Client: My target is a carboxypeptidase regulatory-like domain-containing protein from Gimesia: MVSISRFSSQFLLFMIIFIALGCGQRGSDQPDLGYVQGTVTMDGKPFVGAIIVFSPENGRQSAGTLDENGKYELEYMHHSKGAKLGSHTIGFGTPTGETLAVPIPKKYLYGTETGLKAEVKPGNNSFDFSLKSK

My starting nanobody, numbered sequentially, is: EVQLVESGGGLVQAGGSLRLSCAASGFTISGSESYWYRQAPGKEREWVAAIDSEGDTEYADSVKGRFTISRDNSKNTVYLQMNSLKPEDTAVYYCNVDKWTRSGTLLTYWGQGTQVTVSS

This is the structural model for those sequences.
Amino acid sequence: MVSISRFSSQFLLFMIIFIALGCGQRGSDQPDLGYVQGTVTMDGKPFVGAIIVFSPENGRQSAGTLDENGKYELEYMHHSKGAKLGSHTIGFGTPTGETLAVPIPKKYLYGTETGLKAEVKPGNNSFDFSLKSK
Amino acid sequence: EVQLVESGGGLVQAGGSLRLSCAASGFTISGSESYWYRQAPGKEREWVAAIDSEGDTEYADSVKGRFTISRDNSKNTVYLQMNSLKPEDTAVYYCNVDKWTRSGTLLTYWGQGTQVTVSS
Repeated sequence: MVSISRFSSQFLLFMIIFIALGCGQRGSDQPDLGYVQGTVTMDGKPFVGAIIVFSPENGRQSAGTLDENGKYELEYMHHSKGAKLGSHTIGFGTPTGETLAVPIPKKYLYGTETGLKAEVKPGNNSFDFSLKSK
Repeated sequence: EVQLVESGGGLVQAGGSLRLSCAASGFTISGSESYWYRQAPGKEREWVAAIDSEGDTEYADSVKGRFTISRDNSKNTVYLQMNSLKPEDTAVYYCNVDKWTRSGTLLTYWGQGTQVTVSS
């Protein structure tokens, strides 16, 4: 492994250098992401069907849809799993054409000061939220 | 009556250029997050490019440097300028737009797609 790794590492290093030289300009558009999943409840029950949104201080948000168990997994721009590294404010919304069984209280609406925060780190992250309707 | 209608697809030789348009009606594209996806026969749909509500762009590695996404709010239209086309770019191209209302509803719309065929 070590002798093969030396030749492979040297070849991989050239491939990494070519990618890094090209990606220096390509990578400026796509931030490093952490994977994010979790569970949301409303008054102790699964919060179903809403969109959960993670909004970073700078750059693009990530979102996921709450399933029948109130579980979500974030996607960045509908194509990559996760969210930007760093601090996020969390809010909720309703998908087009949907009526949620439990409406989103105004204090938790996307675009308001919800008071919900998370710090996304490299690798796997889990954030749970316990919401109250009143 | 909200619609997204893609146009500008067609047959082009390798190395050529096409400009795709995605015209929105029934809502204002200003302040939206807009995307281009493509799907080649027998393959899963893949993301191509994005432009956010502030005009910041991102591109898939396979198209970066060749494709440019833009938005013209006065024409209510999103564009994809495709240069240096390759046979691998052959696909149906789909426009997707997300926009939040002030009431907290996410408006999500998809166009019907436009065929791009790049001959060698």

How does it sit?

Consultant: The structures and binding changes I describe are all computed, not measured. The nanobody's CDR3 runs alongside target Thr94 and Thr96, making backbone hydrogen bonds, while its Trp100 and Leu106 cover a patch including target Ile51, Val53 and Tyr110. Its Tyr35, Tyr37 and Trp47 meet the target's Met77–His79 loop. Its Glu33 forms a salt bridge with target Arg60, and its Glu58 hydrogen-bonds to target Tyr76. This is our template until a mutant improves on it.

Client: How does Gly104Leu+Leu106Ile bind compared with the template?

Consultant: Far more weakly, by prediction. Both original residues hydrogen-bond to target Thr94 through their backbones, and Leu106 touches target Ile51. The mutant has no reliable placement. Added bulk or branching may disturb that pairing, but I cannot separate the swaps.

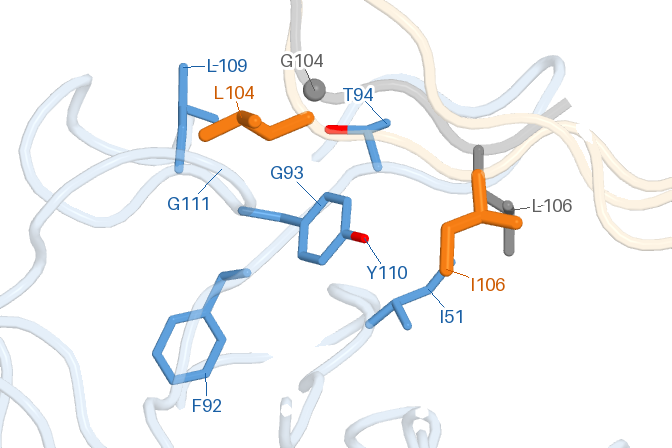
Gly104Leu+Leu106Ile overlaid on the template's pose near target Ile51 and Thr94, with old side chains gray, new ones orange and target residues blue. Each close-up shows one of several predicted models, with close polar atoms joined by dashes; the discussion ignores those that don't recur across predictions.

Client: Would Leu107Gly compromise the hold?

Consultant: Unlikely; the predicted hold stays about the same. Glycine keeps the backbone hydrogen bond to target Thr96, suggesting that the leucine side chain contributes little.

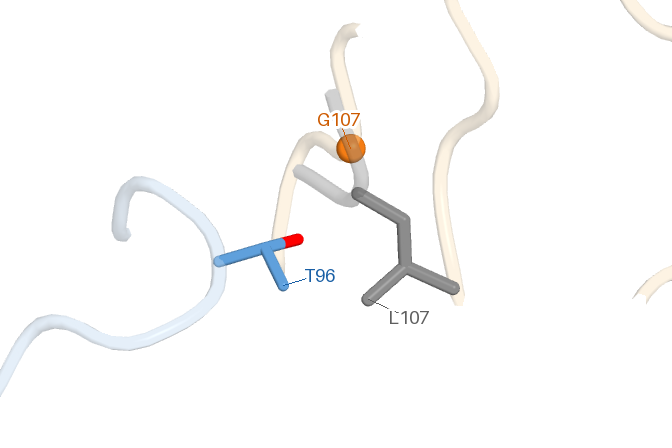
Leu107Gly beside target Thr96.

Client: Does the nanobody bind better with Asp52Lys+Tyr59Thr?

Consultant: No, it is predicted to bind worse. Asp52 lies against target Arg60, and Tyr59's backbone bonds to target Gln30. The mutant cannot be placed with confidence. Lysine might repel the arginine, though either swap could be responsible.

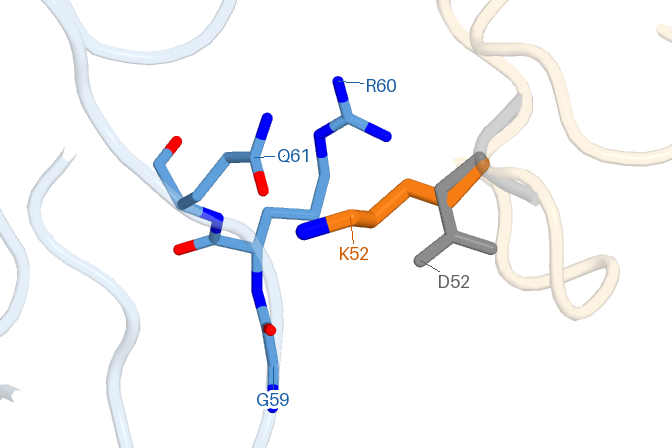
Asp52Lys overlaid on the template's pose near target Gly59, Arg60 and Gln61.

Client: Does Asp52Trp enhance binding?

Consultant: No, predicted binding is essentially unaltered. Tryptophan takes over the contact with target Arg60, while the nanobody's Glu58 loses some packing. Position 52 apparently needs neither a negative charge nor a small side chain.

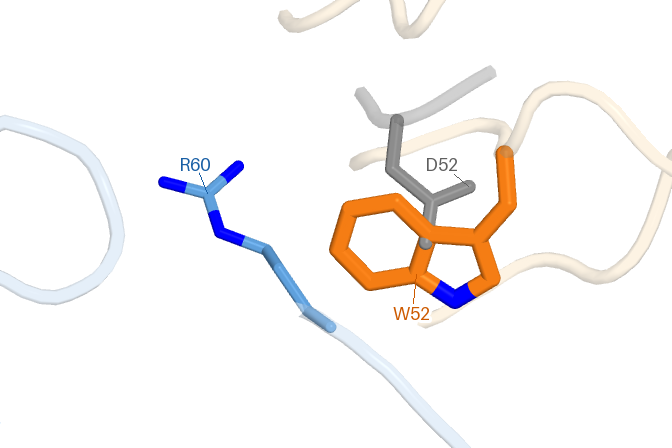
Asp52Trp beside target Arg60.

Client: How does Tyr35Arg+Leu107Phe compare?

Consultant: It is expected to bind much as the template does. Arginine retains tyrosine's contacts with target Met77 and His78 and adds a hydrogen bond to the histidine. Phenylalanine leans on target Thr96, but the nanobody's Thr108 loses its bond there. Gains and losses may cancel.

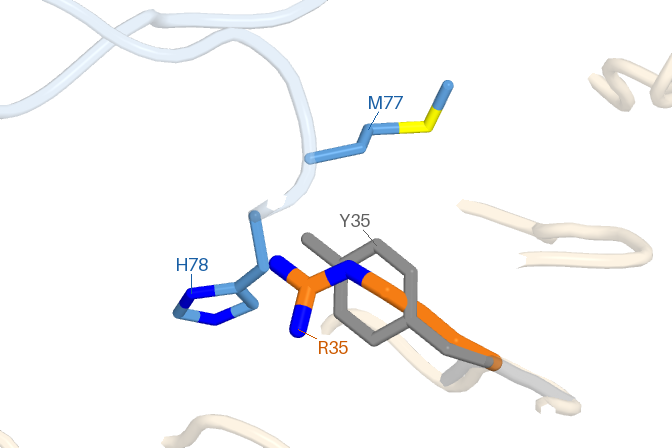
Tyr35Arg near target Met77 and His78, with the template overlaid on the new pose.

Client: Is Tyr59Arg likely to loosen the grip?

Consultant: No, the modelled grip hardly changes. A backbone bond to target Gln30 gives way to a backbone bond and salt bridge with target Asp29. Charge pairs on exposed loops often gain little because water competes, which may apply here.

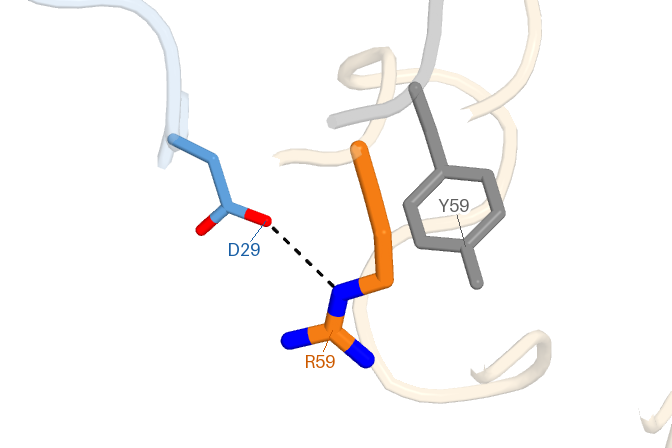
Tyr59Arg beside target Asp29.

Client: Is binding better with Gly104Ala?

Consultant: Yes, better in the prediction. Alanine keeps the backbone bond to target Thr94, and its methyl group reaches target Leu109. That small hydrophobic gain, perhaps with a stiffer loop, seems to outweigh the loss of two CDR3 hydrogen bonds to target Thr96. This mutant becomes the template.

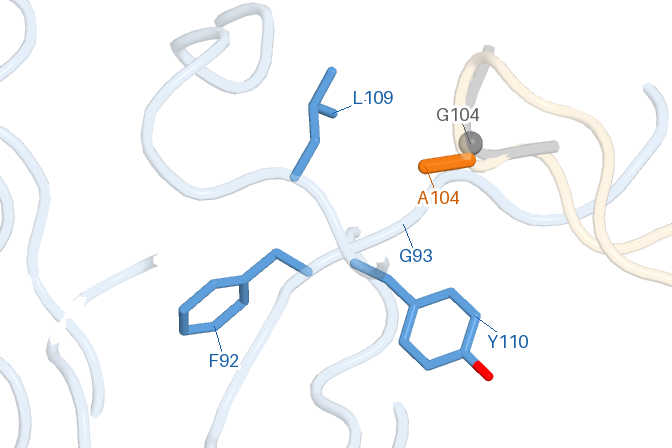
Gly104Ala near target Leu109 and Tyr110, with the preceding template overlaid on the new pose.

Client: Does Ala50Ser+Ala104Val strengthen binding?

Consultant: No, it reduces predicted binding. Valine keeps the bond to target Thr94 and touches target Tyr110 as well as Leu109. Serine, like the alanine it replaces, only grazes target Met77. These contacts don't explain the decline; crowding at 104 or polarity at 50 might.

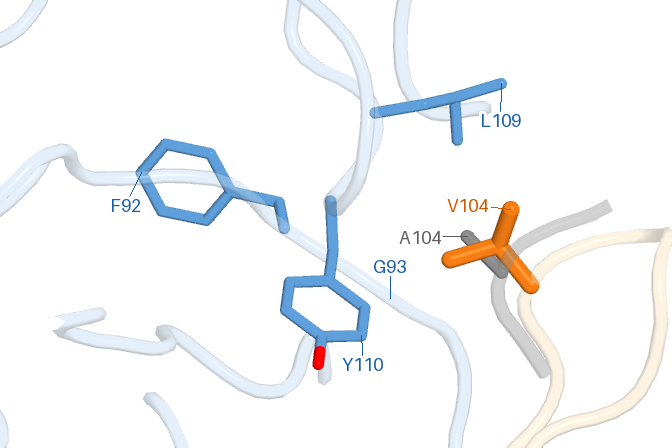
Ala104Val near target Phe92, Gly93, Leu109 and Tyr110.

Client: How does Glu33Lys+Asp52Glu fare against the template?

Consultant: Its predicted binding is much weaker, with no trustworthy binding arrangement. Both original residues meet target Arg60, Glu33 through a salt bridge. Reversing that charge is the likelier culprit, since position 52 accepts even tryptophan, but neither swap is isolated.

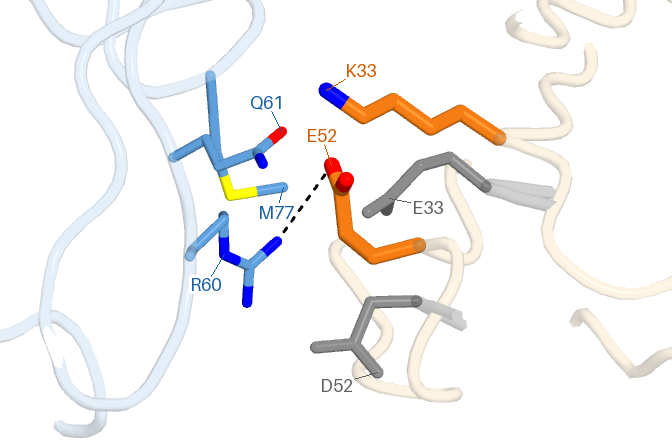
Glu33Lys+Asp52Glu near target Arg60, Gln61 and Met77.

Client: Would Ser34Val weaken the hold?

Consultant: Probably not; the computed hold is about the same. Neither serine nor valine makes a lasting contact with the target, which fits a position outside the interface.

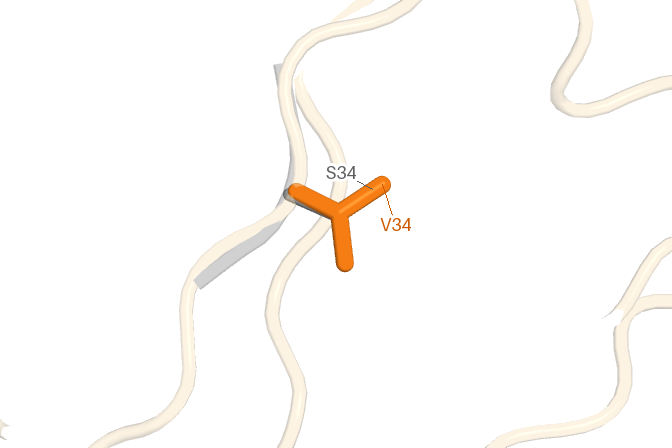
Ser34Val, with no target residue close enough to draw.

Client: Does it bind better with Glu54Phe+Glu58Tyr?

Consultant: Yes, the prediction is better. Glu54 has no steady partner, whereas phenylalanine rests against target Gly59 and Arg60. Tyr58 gives up a salt bridge that Glu58 makes with that arginine in the current template, but still touches target Arg60, Tyr76 and Met77, keeps the hydrogen bond to Tyr76, and reaches Asp29 and Gln30.

Aromatic faces suit arginine and methionine, which may explain the gain. The pose also shifts, rearranging contacts around target His78, so neither swap earns sole credit. Both enter the template.

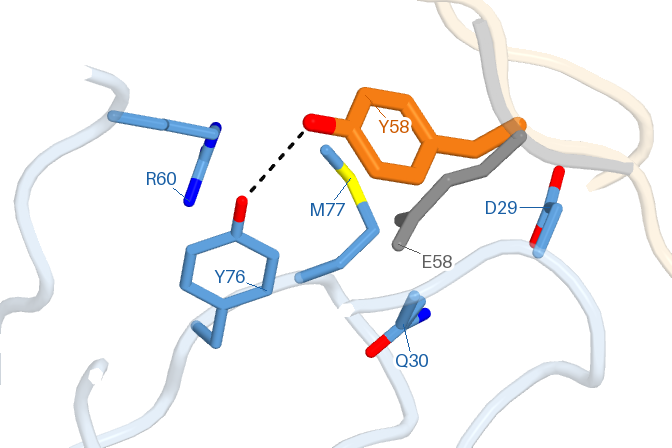
Glu58Tyr near target Arg60, Tyr76 and Met77, with the preceding template overlaid on the new pose.

Client: Does Tyr35His+Thr108Lys enhance binding?

Consultant: Yes, it enhances predicted binding. Histidine loses tyrosine's contact with target His78 and merely brushes Met77, while lysine lies against target Thr96 as threonine does. The contacts offer no clear reason for the improvement. Both swaps carry forward into the template.

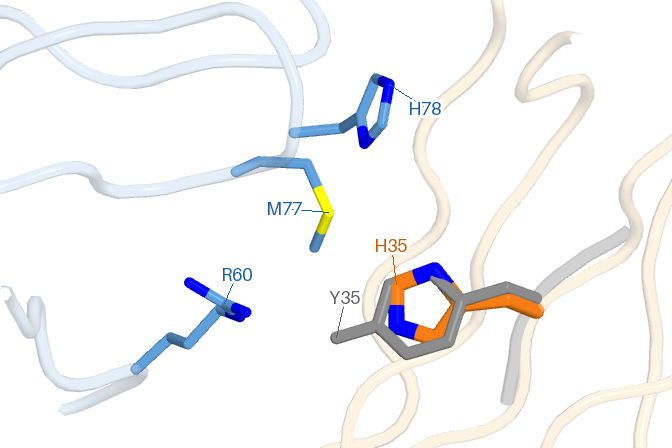
Tyr35His near target Arg60, Met77 and His78.

Client: How does Glu33Ser+Tyr58Leu compare with that template?

Consultant: It is expected to bind far more weakly. Serine reduces the salt bridge with target Arg60 to a hydrogen bond. Leucine touches target Gln30 and Met77 but loses Arg60 and Tyr76, and the nanobody's Phe54 also leaves the arginine. Weakening several contacts around that one residue plausibly explains the drop.

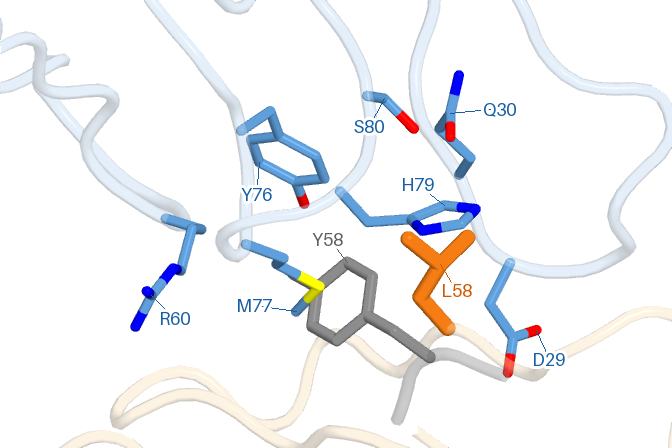
Tyr58Leu near target Arg60, Tyr76 and Met77.

Client: Would Ala104Tyr compromise the hold?

Consultant: Yes, severely, according to the prediction. Tyrosine keeps the backbone bond to target Thr94 and touches target Leu109 and Tyr110, both of which alanine now reaches. However, the pose shifts and the nanobody's Lys108 leaves target Thr96. I infer that the ring is too large, consistent with the declines in the mutants carrying leucine or valine here.

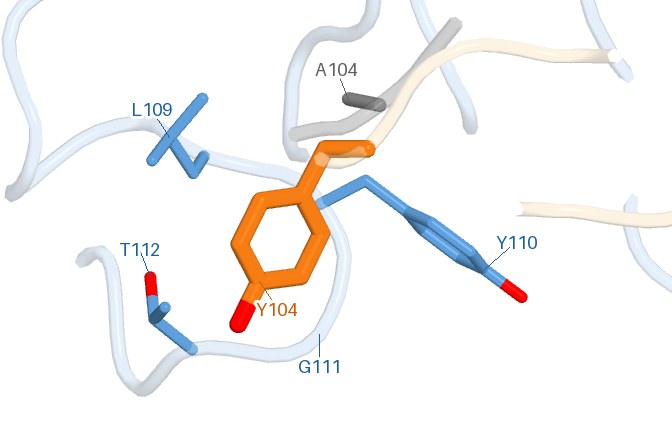
Ala104Tyr near target Leu109 and Tyr110, with the template overlaid on the new pose.

Client: Is binding any better with Thr57Asp+Tyr59Arg?

Consultant: No, it is modelled as about the same. Threonine skims target Asp29, and aspartate skims target Arg26 through Ser28. Tyr59 has no persistent contact in this template, while arginine touches target Ser28. These peripheral contacts seem to matter little.

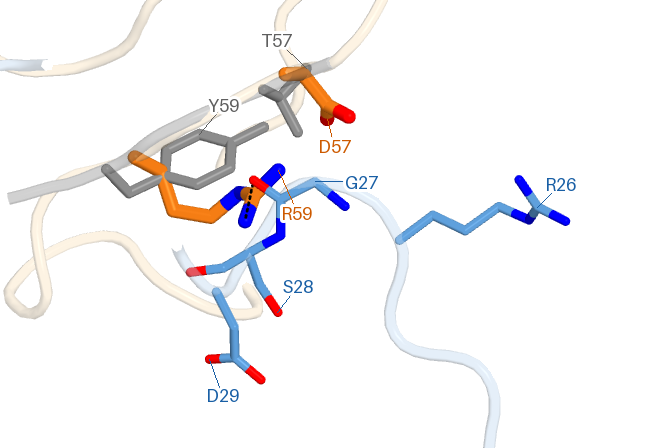
Thr57Asp+Tyr59Arg near target Arg26, Gly27, Ser28 and Asp29.

Client: Does Phe54Leu+Tyr58Gln improve binding?

Consultant: No, it sharply reduces predicted binding. Leucine keeps target Gly59 but loses Arg60. Glutamine keeps only target Met77, giving up Arg60 and the hydrogen bond to Tyr76. The nanobody's Trp47 also loses the methionine. This supports the value of the aromatic pair, without showing which ring matters more.

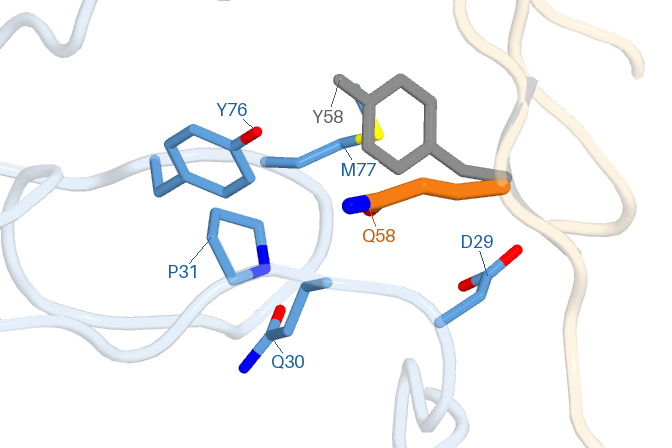
Tyr58Gln near target Tyr76 and Met77, with the template overlaid on the new pose.

Client: How does Tyr59Arg+Lys108Ser bind relative to the template?

Consultant: About equally, by prediction, although the pose moves. Arginine again picks up target Ser28, and serine preserves the contact with target Thr96. Lysine's length and charge therefore look dispensable at 108.

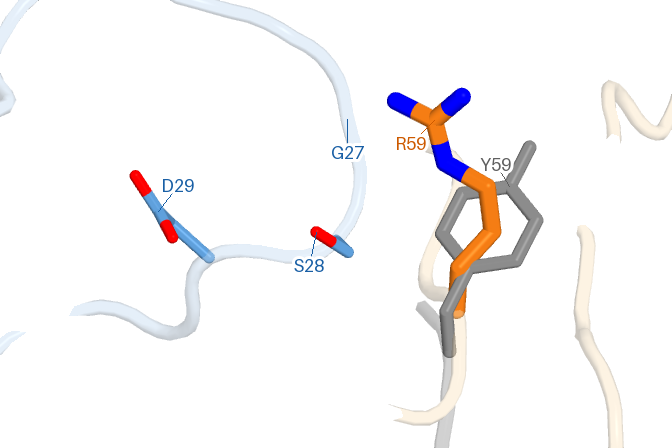
Tyr59Arg near target Gly27, Ser28 and Asp29.

Client: Would Thr105Asp put the hold at risk?

Consultant: Unlikely; the expected hold is much the same. Threonine only grazes target Thr94 and Pro95, and aspartate just Thr94, so there is apparently little for the new charge to disturb.

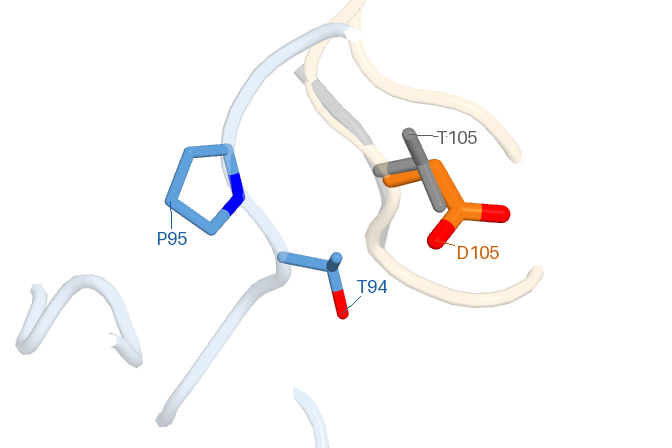
Thr105Asp near target Thr94 and Pro95.

Client: Which design comes out best overall?

Consultant: The one carrying Tyr35His+Glu54Phe+Glu58Tyr+Gly104Ala+Thr108Lys. It is predicted to bind far better than the starting nanobody, with a confidently modelled interface. Its sequence is: EVQLVESGGGLVQAGGSLRLSCAASGFTISGSESHWYRQAPGKEREWVAAIDSFGDTYYADSVKGRFTISRDNSKNTVYLQMNSLKPEDTAVYYCNVDKWTRSATLLKYWGQGTQVTVSS

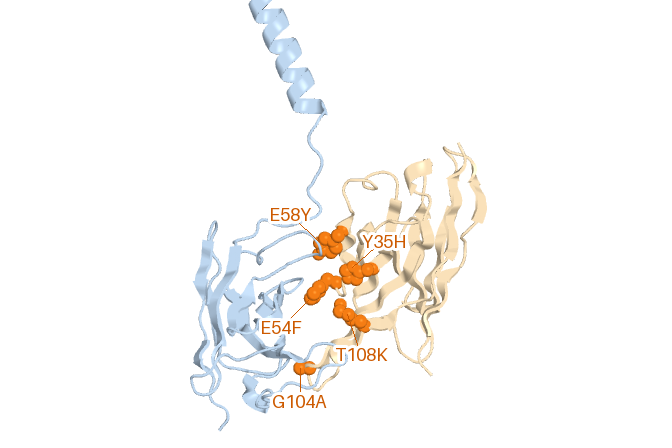
The whole final complex, with the target pale blue, the nanobody pale orange and side chains differing from the start as orange spheres.

Client: So what does this target want from a binder?

Consultant: The predictions favor surrounding target Arg60 with an acid and aromatic rings: Glu33 for the salt bridge, with Phe54 and Tyr58 alongside. Tyr58 also links to target Tyr76 and Met77. The nanobody's Tyr37 and Trp47 cover the target's Met77–His79 loop, though their importance is inferred from contacts alone.

In CDR3, they favor backbone pairing with target Thr94 and Thr96, and a small alanine at 104 against target Leu109 and Tyr110. Trp100, never varied, and Leu106 supply hydrophobic cover around target Ile51. Nanobody positions 34, 57, 59, 105, 107 and 108 look tolerant, and 52 accepts aspartate or tryptophan.

The clearest thing to avoid is bulk at 104. The predictions also argue against lysine at 33 or 52 near target Arg60, losing the acid at 33, or giving up the rings at 54 and 58, although each of those warnings rests on paired swaps.